The target was a histidine kinase from Arthrobacter: MTTTDSLQLTEHEILALLAFNDGESTALTREIFRLTPQADNEQLTKAGMTTLLVRGLAELSDSDLVLKGPTEFIAAVMATAGDWLEIALVTPERNHVMFAVASAGGAFVANANGNGTHGFTPLKNDRPVLKFGLDAAAHYLGDSGLEPDGSGSPGRRPVAAQIKHHGLGVQSKTANLMVDESGTWQLATGDGDQLAKREVDGSVALELFEEALELDHDTTGSE

The starting binder was a nanobody, numbered here sequentially along its chain: QVQLQESGGGLVQAGGSLRLSCAASGSIAGAKKVGWYRQAPGKQREFVAISLFGINFYAGSVKGRFTISRDNAKNTVYLQMNSLEPEDTAVYYCNVKISGQNYWGQGTQVTVSA

In silico complex, binder last:
């Protein structure tokens, strides 16, 4: 895999891949990618399928669709996924949104480009996706003291990481971890979209963030 | 609405073949998506074969061995299963999507002995 091995897909192409593997995992993936309103639009799905073919990301053998290379991997992970993160990393200059998705057979991250396209990159499948999300958060939150131009004239600027953790048949978990201009760490947790913010000790902030995001699998609904 | 009934399952030795049928109680001519899924004991239901806009897609584990087809005049979806392996043992479910609504059959057991 090359250093430029991100696979760029349109939302229509993602819809097409999800349509071929329709099930509980792909339904939740569709919701997480904010594609549920378009799921019944057959013309968008058909457009995604035809552009996959034109781009050579899929081929036809007689009437049989064959997904090529990285597209096959992405589709296979989505079809059997059981672990998801939504990740938003916020600095004064940008809001970076990523989705991490894992199955027993593989994992990937999708970076939202903000223009109806997503860049897909494989992840090592040697740990839960929550650990990837915590590492990404730690990296961004640790850089909060640098000036944007890297001049060596440090100033504190606020940075935040919001993570939503999903699993099959369990209630999702949401938390927001922030370092403000004074270097104070704050953690927001709670029910649904009403998060309560509190100051936390920086030395345990990531541990508390992880704890807030752990899924409660012993309360799963029936199959 | 539409009711689906699978048939053609049973016990077969490894290397054998089976043909599953899924009869629909109404027209499936307008269905753009038809498919087969399977569920082994203790596992999640998994995709096997789907036909979407007349184009077929197969799970990697069955590619080259299984073939989905349909006969709109008979309102029936088929799954031809060749070179069966013990790992193909599962309950097989038919799925048809009509006007945005998914319909599922009751399932038919396929058992492949060594």
């Amino acid at each position: 895999m090359t250093t430029t091995d991100s696979l760029q897909l349109t939302e229509h192409e993602i819809l097409a891949l999800l349509a071929f593997n329709d099930g509980e995992s792909t339904a939740l993936t569709r919701e997480i990618f904010r594609l549920t309103p378009q799921a019944d639009n057959e013309q968008l799905t058909k457009a995604g399928m035809t552009t996959l073919l034109v781009r050579g990301l899929a081929e036809l053998s007689d009437s049989d669709l064959v997904l090529k290379g990285p597209t096959e991997f992405i589709a296979a992970v989505m079809a059997t996924a059981g672990d998801w993160l939504e990740i938003a990393l916020v600095t004064p200059e940008r809001n970076h949104v990523m989705f991490a998705v894992a199955s027993a057979g593989g994992a990937f991250v999708a970076n939202a480009n903000g223009n109806g396209t997503h860049g897909f990159t494989p992840l090592k499948n040697d740990r839960p996706v929550l650990k990837f999300g915590l590492d990404a958060a730690a990296h961004y939150l640790g850089d909060s003291g640098l000036e944007p131009d890297g001049s060596g004239s440090p100033g504190r600027r606020p940075v935040a990481a919001q993570i939503k953790h999903h699993g099959l048949g369990v209630q999702s978990k949401t938390a927001n971890l922030m370092v403000d201009e004074s270097g104070t760490w704050q953690l927001a947790t709670g029910d649904g979209d009403q998060l309560a913010k509190r100051e936390v000790d920086g030395s345990v902030a990531l541990e508390l963030f992880e704890e807030a995001l752990e899924l409660d699998h012993d309360t799963t609904g029936s199959e | 609405q539409v009711q689906l009934q699978e048939s053609g399952g049973g016990l077969v030795q490894a290397g054998g073949s089976l043909r599953l049928s899924c009869a629909a109680s109404g027209s499936i001519a307008g269905a753009k998506k038809v498919g087969w899924y399977r569920q082994a004991p203790g596992k999640q239901r998994e995709f096997v074969a789907i036909s979407l806009f007349g184009i077929n897609f197969y799970a990697g584990s069955v590619k080259g061995r299984f073939t989905i087809s349909r006969d709109n005049a008979k309102n029936t979806v088929y799954l031809q299963m060749n070179s069966l392996e013990p790992e193909d043992t599962a309950v097989y479910y038919c799925n048809v999507k009509i006007s945005g609504q998914n319909y599922w059959g009751q399932g038919t057991q396929v058992t492949v002995s060594a």

All structures and changes in binding were predicted by computation, and none was checked by measurement.

The first variant carried K97R, in CDR3, and was probably a weaker binder than the starting design. Binder Lys97 had formed a salt bridge with target Asp40. Arginine kept the positive charge, yet the variant could not be placed reliably on the target, so the contacts offered no explanation. The starting sequence remained the working design.

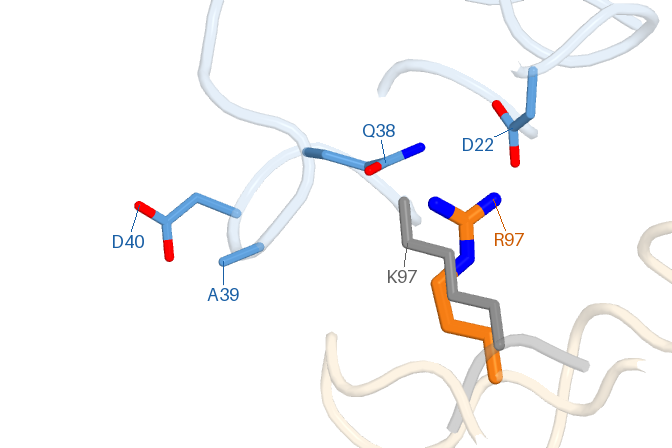
K97R is shown beside target Asp22 and Asp40, with the old side chain gray, the new one orange and the target's residues blue. Dashes in these pictures mark polar contacts in a single prediction; a bond that most other predictions lack is treated as absent in the text.

The next variant combined F53G and I55G in CDR2, and of the two designs, the working design was the better predicted binder. Binder Phe53 had rested against target Glu42, Thr45, Lys46 and Met49, and binder Ile55 against target Met49, Leu60 and Leu65. No dependable complex emerged with the glycines, which probably removed useful packing and loosened the loop.

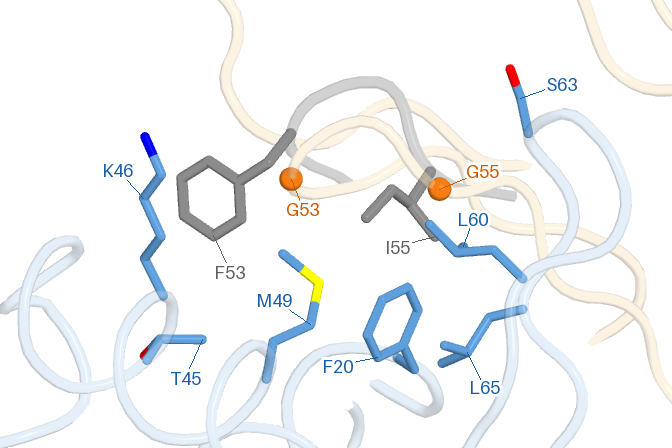
F53G and I55G are overlaid on the earlier design's pose, near target Thr45, Lys46, Met49 and Leu65.

F53L with G100A would, on this prediction, make binding weaker. Leucine kept binder position 53 hydrophobic but lacked the broad ring that had covered the target helix. Binder Gly100 had only grazed target Asp40, though alanine could have restricted CDR3. The variant's placement was uncertain, and neither mutation could be blamed alone.

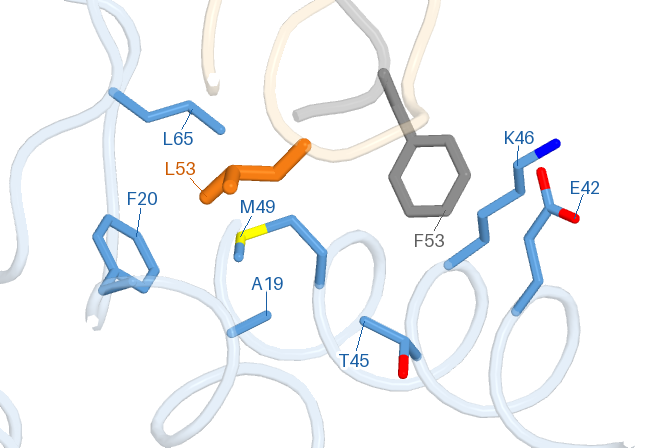
F53L is shown among target Glu42, Thr45, Lys46 and Met49.

K32H with F53V pushed predicted binding downward. Binder Lys32 and Phe53 had both leaned on target Glu42, and the new contacts could not be assigned with confidence. Histidine is shorter than lysine and mostly neutral, while valine reaches much less far than phenylalanine. Shrinking position 53 had again accompanied a loss, though never as a lone mutation.

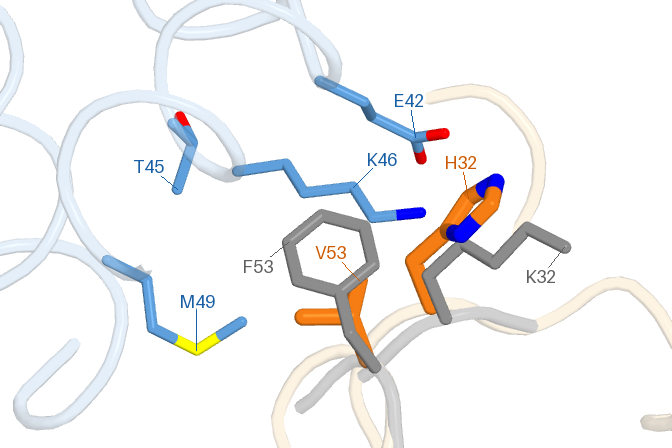
K32H and F53V are superimposed on the earlier design's pose, beside target Glu42, Thr45, Lys46 and Met49.

Introduced together, L52Y and F57Y left the predicted affinity about the same. Binder Tyr52 kept leucine's contacts with target Ala19 and Phe20 and also reached Thr45. Binder Tyr57 lay against target Phe20, Leu65 and Leu67, as phenylalanine had. Neither hydroxyl found a hydrogen-bond partner on the target, and the working design stayed unchanged.

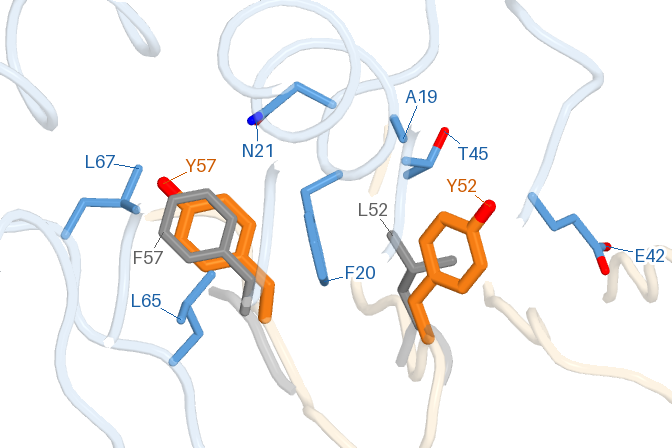
L52Y and F57Y are shown with target Ala19, Phe20, Thr45, Leu65 and Leu67.

Versus the working design, the F57R variant was probably the stronger binder. Like the ring it replaced, binder Arg57 touched target Phe20 and Leu67, but it added a hydrogen bond to target Asn21 and a salt bridge with target Glu72. Arginine's hydrocarbon stem and charged tip apparently suited a hydrophobic patch with a polar rim, outweighing a lost hydrogen bond between binder Asn56 and target Asp64. F57R was carried forward.

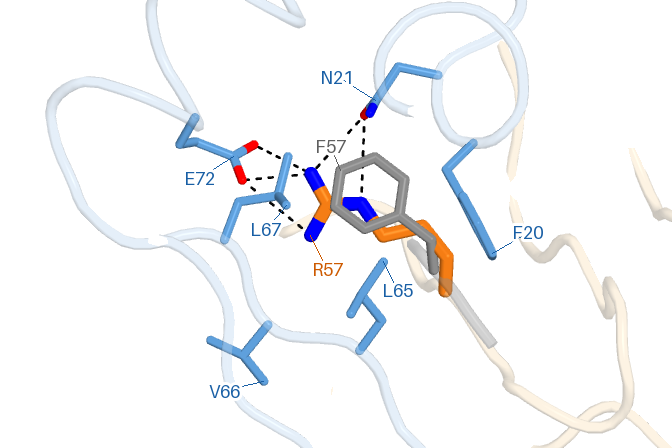
F57R is shown with target Phe20, Asn21, Leu67 and Glu72.

Between the working design and a variant with L52M and K97R, the better predicted binder was the variant. Binder Met52 retained the contacts with target Ala19 and Phe20, and binder Arg97 the salt bridge with target Asp40. Elsewhere, binder Gln44 and Phe53 gained contacts with target Glu24 and Phe20, respectively. Flexible methionine may have let CDR2 settle more closely. K97R had fared worse alone, but in a different background, so the credit remained uncertain. Both mutations were kept.

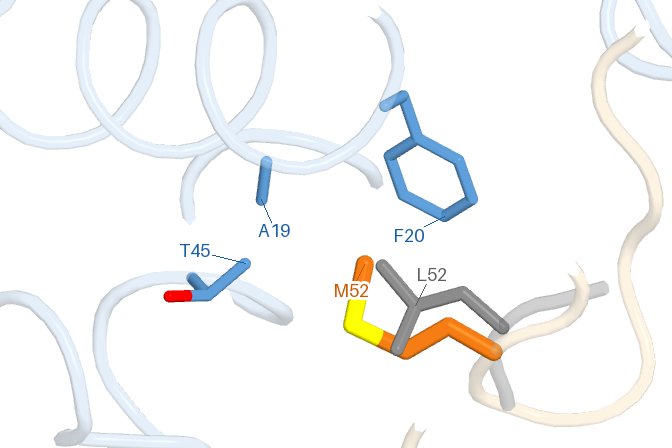
L52M is shown beside target Ala19, Phe20 and Thr45.

N56L with G100Y was predicted to make binding much weaker. Binder Asn56 had made backbone hydrogen bonds to the backbone of target Ser63 and Leu65, while binder Gly100 had brushed target Asp40. The variant had no trustworthy binding geometry. Leucine could in principle make the same backbone bonds, so a changed CDR2 shape or crowding by tyrosine was only a possible cause. The pair was dropped.

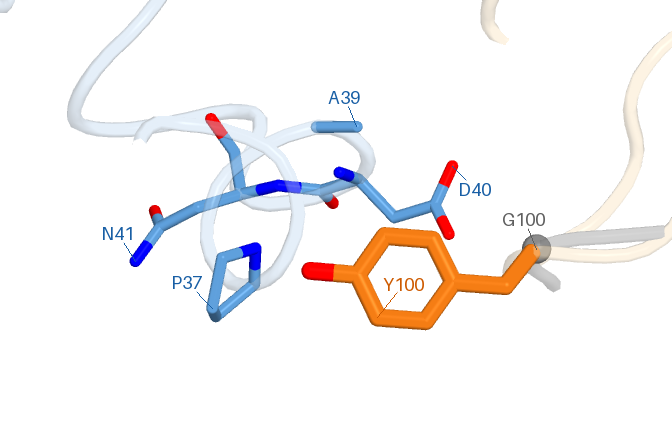
G100Y is overlaid on the earlier design's pose, near target Pro37, Ala39, Asp40 and Asn41.

R57A with Y58K pushed computed binding upward. Binder Ala57 gave up arginine's polar bonds, including the salt bridge with target Glu72, but still touched target Phe20 and Leu65. Where binder Tyr58 had simply rested on target Asp64, Lys58 added a salt bridge to it and a backbone hydrogen bond with target Leu65. The nanobody also shifted, and its framework Tyr37 left target Asp22 to hydrogen-bond with the backbone of target Phe20. The small alanine may have let CDR2 approach the target strand while lysine secured it. This became the working design.

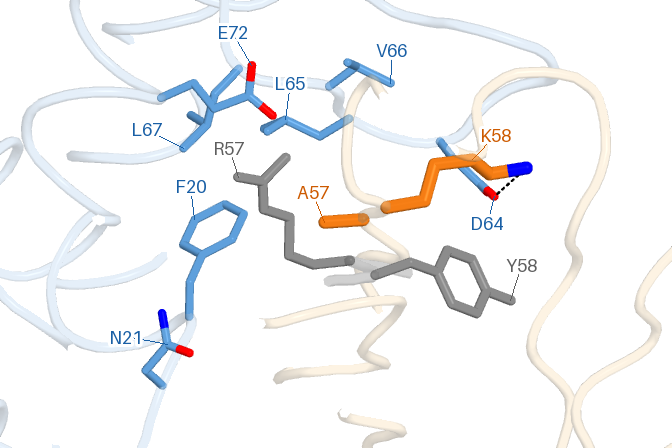
R57A and Y58K are shown with target Phe20, Asp64, Leu65 and Glu72.

Introduced into this binder, A57L and R97K compromised the predicted affinity. Binder Leu57 added target Met49 to alanine's contacts, and binder Lys97 kept arginine's salt bridges with target Asp22 and Asp40. However, binder Lys33 lost a hydrogen bond to the backbone of target Asn21, and binder Met52 lost touch with target Thr45. Extra bulk at 57 may have disturbed the wider fit, although its effect was not isolated. Neither mutation was kept.

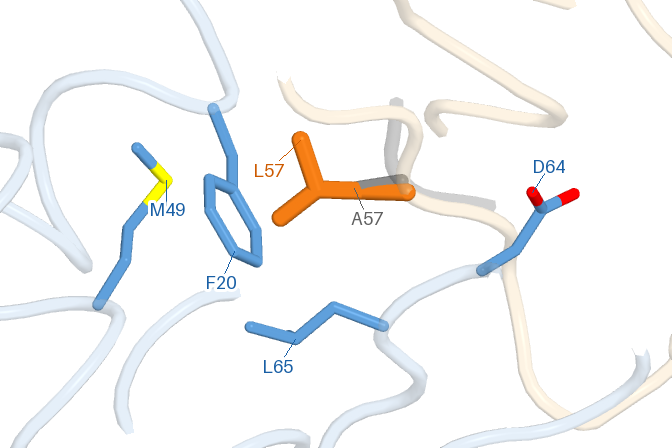
A57L is shown among target Phe20, Met49, Asp64 and Leu65.

Against the working design, the variant with S99N and N102G was probably the stronger binder. Binder position 99 made no lasting target contact before or after, and binder Gly102 barely reached target Asp22, to which asparagine had hydrogen-bonded. Elsewhere, binder Asn95 gained a hydrogen bond to that aspartate as binder Lys33 lost its salt bridge to it. Binder Tyr37 and Met52 gained packing against target Phe20, with Met52 leaving target Thr45. The benefit therefore seemed indirect, perhaps through a rearranged CDR3. Both mutations were carried forward.

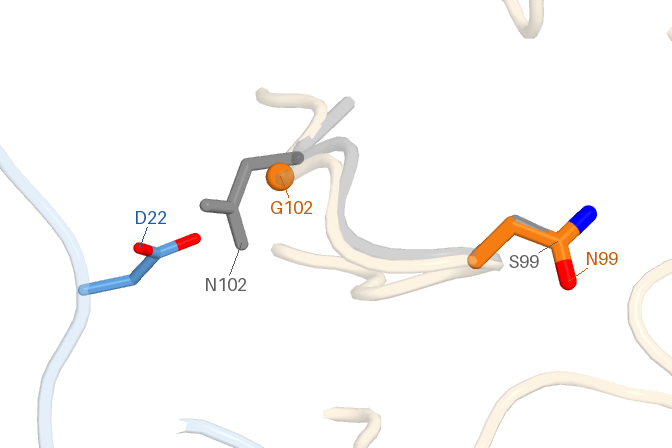
S99N and N102G are shown with target Asp22.

Of the working design and a variant with I50V and R97K, neither was the clearly better predicted binder. Binder Ile50 had pressed against target Phe20, which the shorter valine hardly reached. Binder Lys97 kept the salt bridge with target Asp40, lost the one with target Asp22, and sat near the like charge of target Arg30. These apparent costs did not explain the even result. The working design was retained.

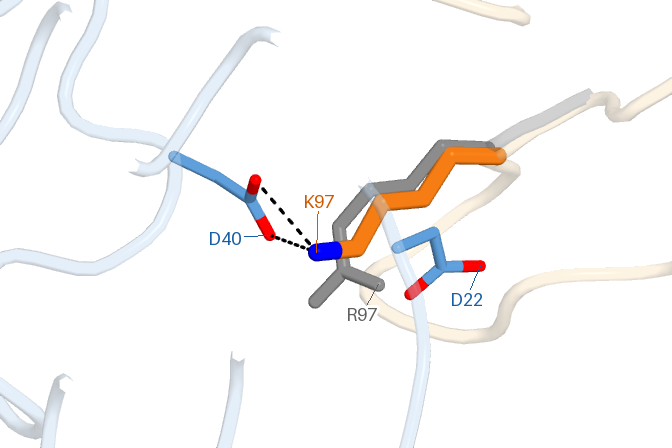
R97K is shown beside target Asp22 and Asp40.

On this prediction, I50P with I55T would make binding far weaker. Binder Ile50 had contacted target Phe20, and binder Ile55 target Lys46 and Met49, but the variant could not be positioned convincingly. Proline may have distorted the strand entering CDR2, while the smaller, polar threonine offered less hydrophobic surface.

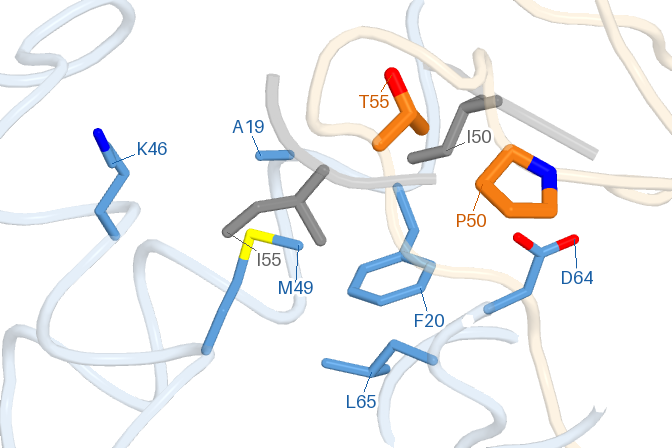
I50P and I55T are laid onto the earlier design's pose, near target Phe20, Lys46 and Met49.

A57F with K58Y pushed predicted binding sharply downward. The nanobody adopted a different pose, in which its residue 57 exchanged target Phe20 and Leu65 for target Leu53 and Leu60. Binder Tyr58 made no stable contact, losing lysine's bonds to target Asp64 and Leu65. Both mutations restored starting residues, which suggested that the evolved interface had come to depend on alanine, lysine or both.

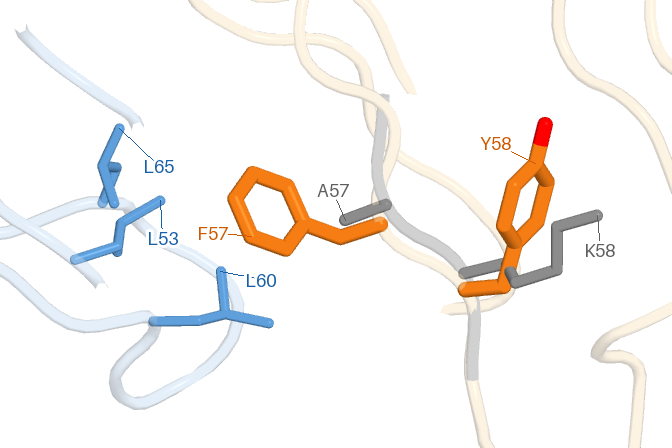
A57F and K58Y are shown near target Leu53, Leu60 and Leu65, with the old binder laid onto the new pose.

Introduced together, M52Q and N56D severely compromised the modelled affinity. Binder Met52 had covered target Ala19, Phe20 and Met49, whereas Gln52, in a changed pose, hydrogen-bonded to the backbone of target Leu65. Binder Asn56 had touched target Asp64 and paired with that same backbone, but Asp56 found no steady partner. A polar amide probably suited the hydrophobic patch poorly, and target Asp64 may have repelled the new aspartate.

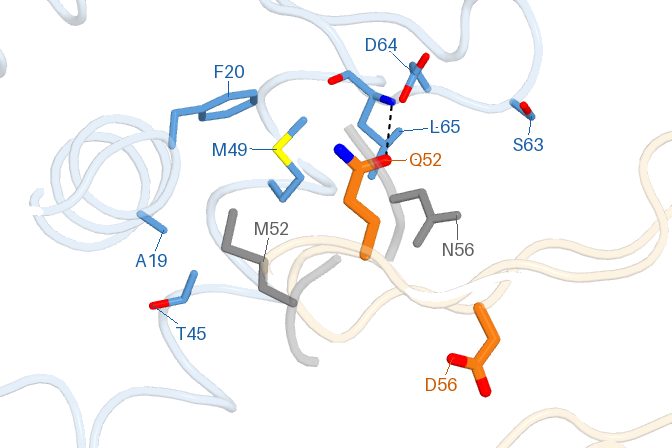
M52Q and N56D are shown with target Ala19, Phe20, Met49, Asp64 and Leu65.

Versus the working design, the variant with F53E and R97H was probably the weaker binder. Binder Phe53 had lain across target Asp40, Glu42, Thr45 and Lys46. Glutamate made a backbone hydrogen bond to target Lys46 but brought a like charge near target Glu42. Binder His97 replaced arginine's salt bridges to target Asp22 and Asp40 with a hydrogen bond to Asp22, and binder Tyr37 and Met52 lost their packing against target Phe20. Both mutations plausibly matched this acidic surface less well, and neither was kept.

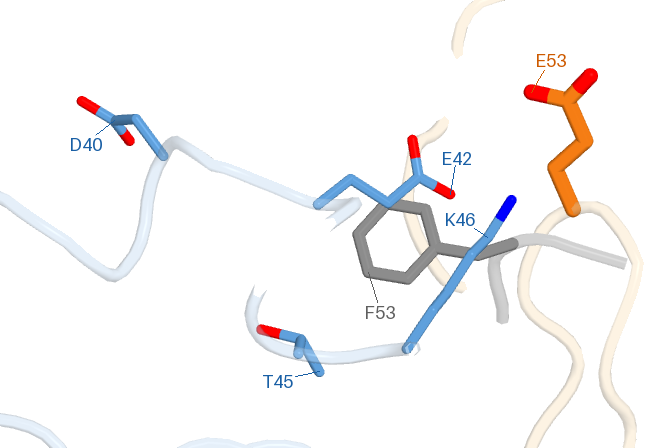
F53E is shown beside target Asp40, Glu42, Thr45 and Lys46.

The best design overall carried L52M, F57A, Y58K, K97R, S99N and N102G. It was predicted to bind far better than the start, with a confidently modelled interface, and had this sequence: QVQLQESGGGLVQAGGSLRLSCAASGSIAGAKKVGWYRQAPGKQREFVAISMFGINAKAGSVKGRFTISRDNAKNTVYLQMNSLEPEDTAVYYCNVRINGQGYWGQGTQVTVSA

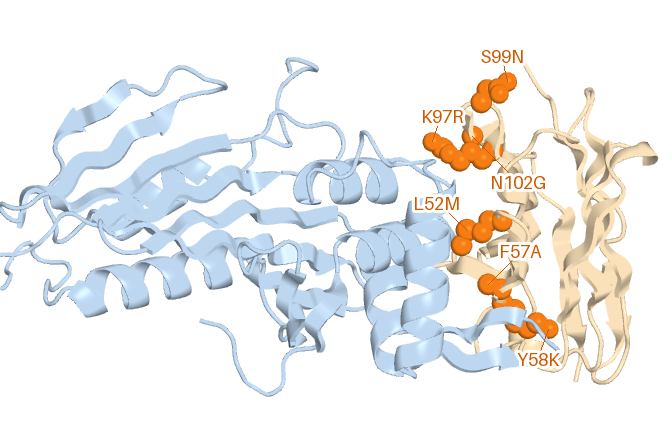
The whole final complex is shown with the target pale blue, the binder pale orange and the side chains that differ from the start as orange spheres.

The predictions favored a binder that covered target Phe20 and Met49 with hydrophobic side chains. Binder Tyr37, Phe47, Ile50, Met52 and Ala57 surrounded target Phe20, while binder Phe53 and Ile55 lay along the helix bearing target Lys46 and Met49. Binder Asn56 and Lys58 paired with the backbone of target Leu65. At binder position 57, arginine helped beside Tyr58, but alanine beside Lys58 did better still.

Around this core, the predictions favored positive charges facing the target's acids: binder Lys58 with target Asp64, binder Lys63 with target Glu59, and binder Arg97 with target Asp22 and Asp40, although arginine was not consistently better than lysine there. They also favored Asn99 with Gly102 in CDR3. The binder changes to avoid, all inferred from paired mutations, were smaller or acidic residues at 53, proline at 50, glutamine at 52, glycine or threonine at 55, renewed bulk at 57 in the shifted pose, histidine at 97, and replacement of Asn56 or Gly100.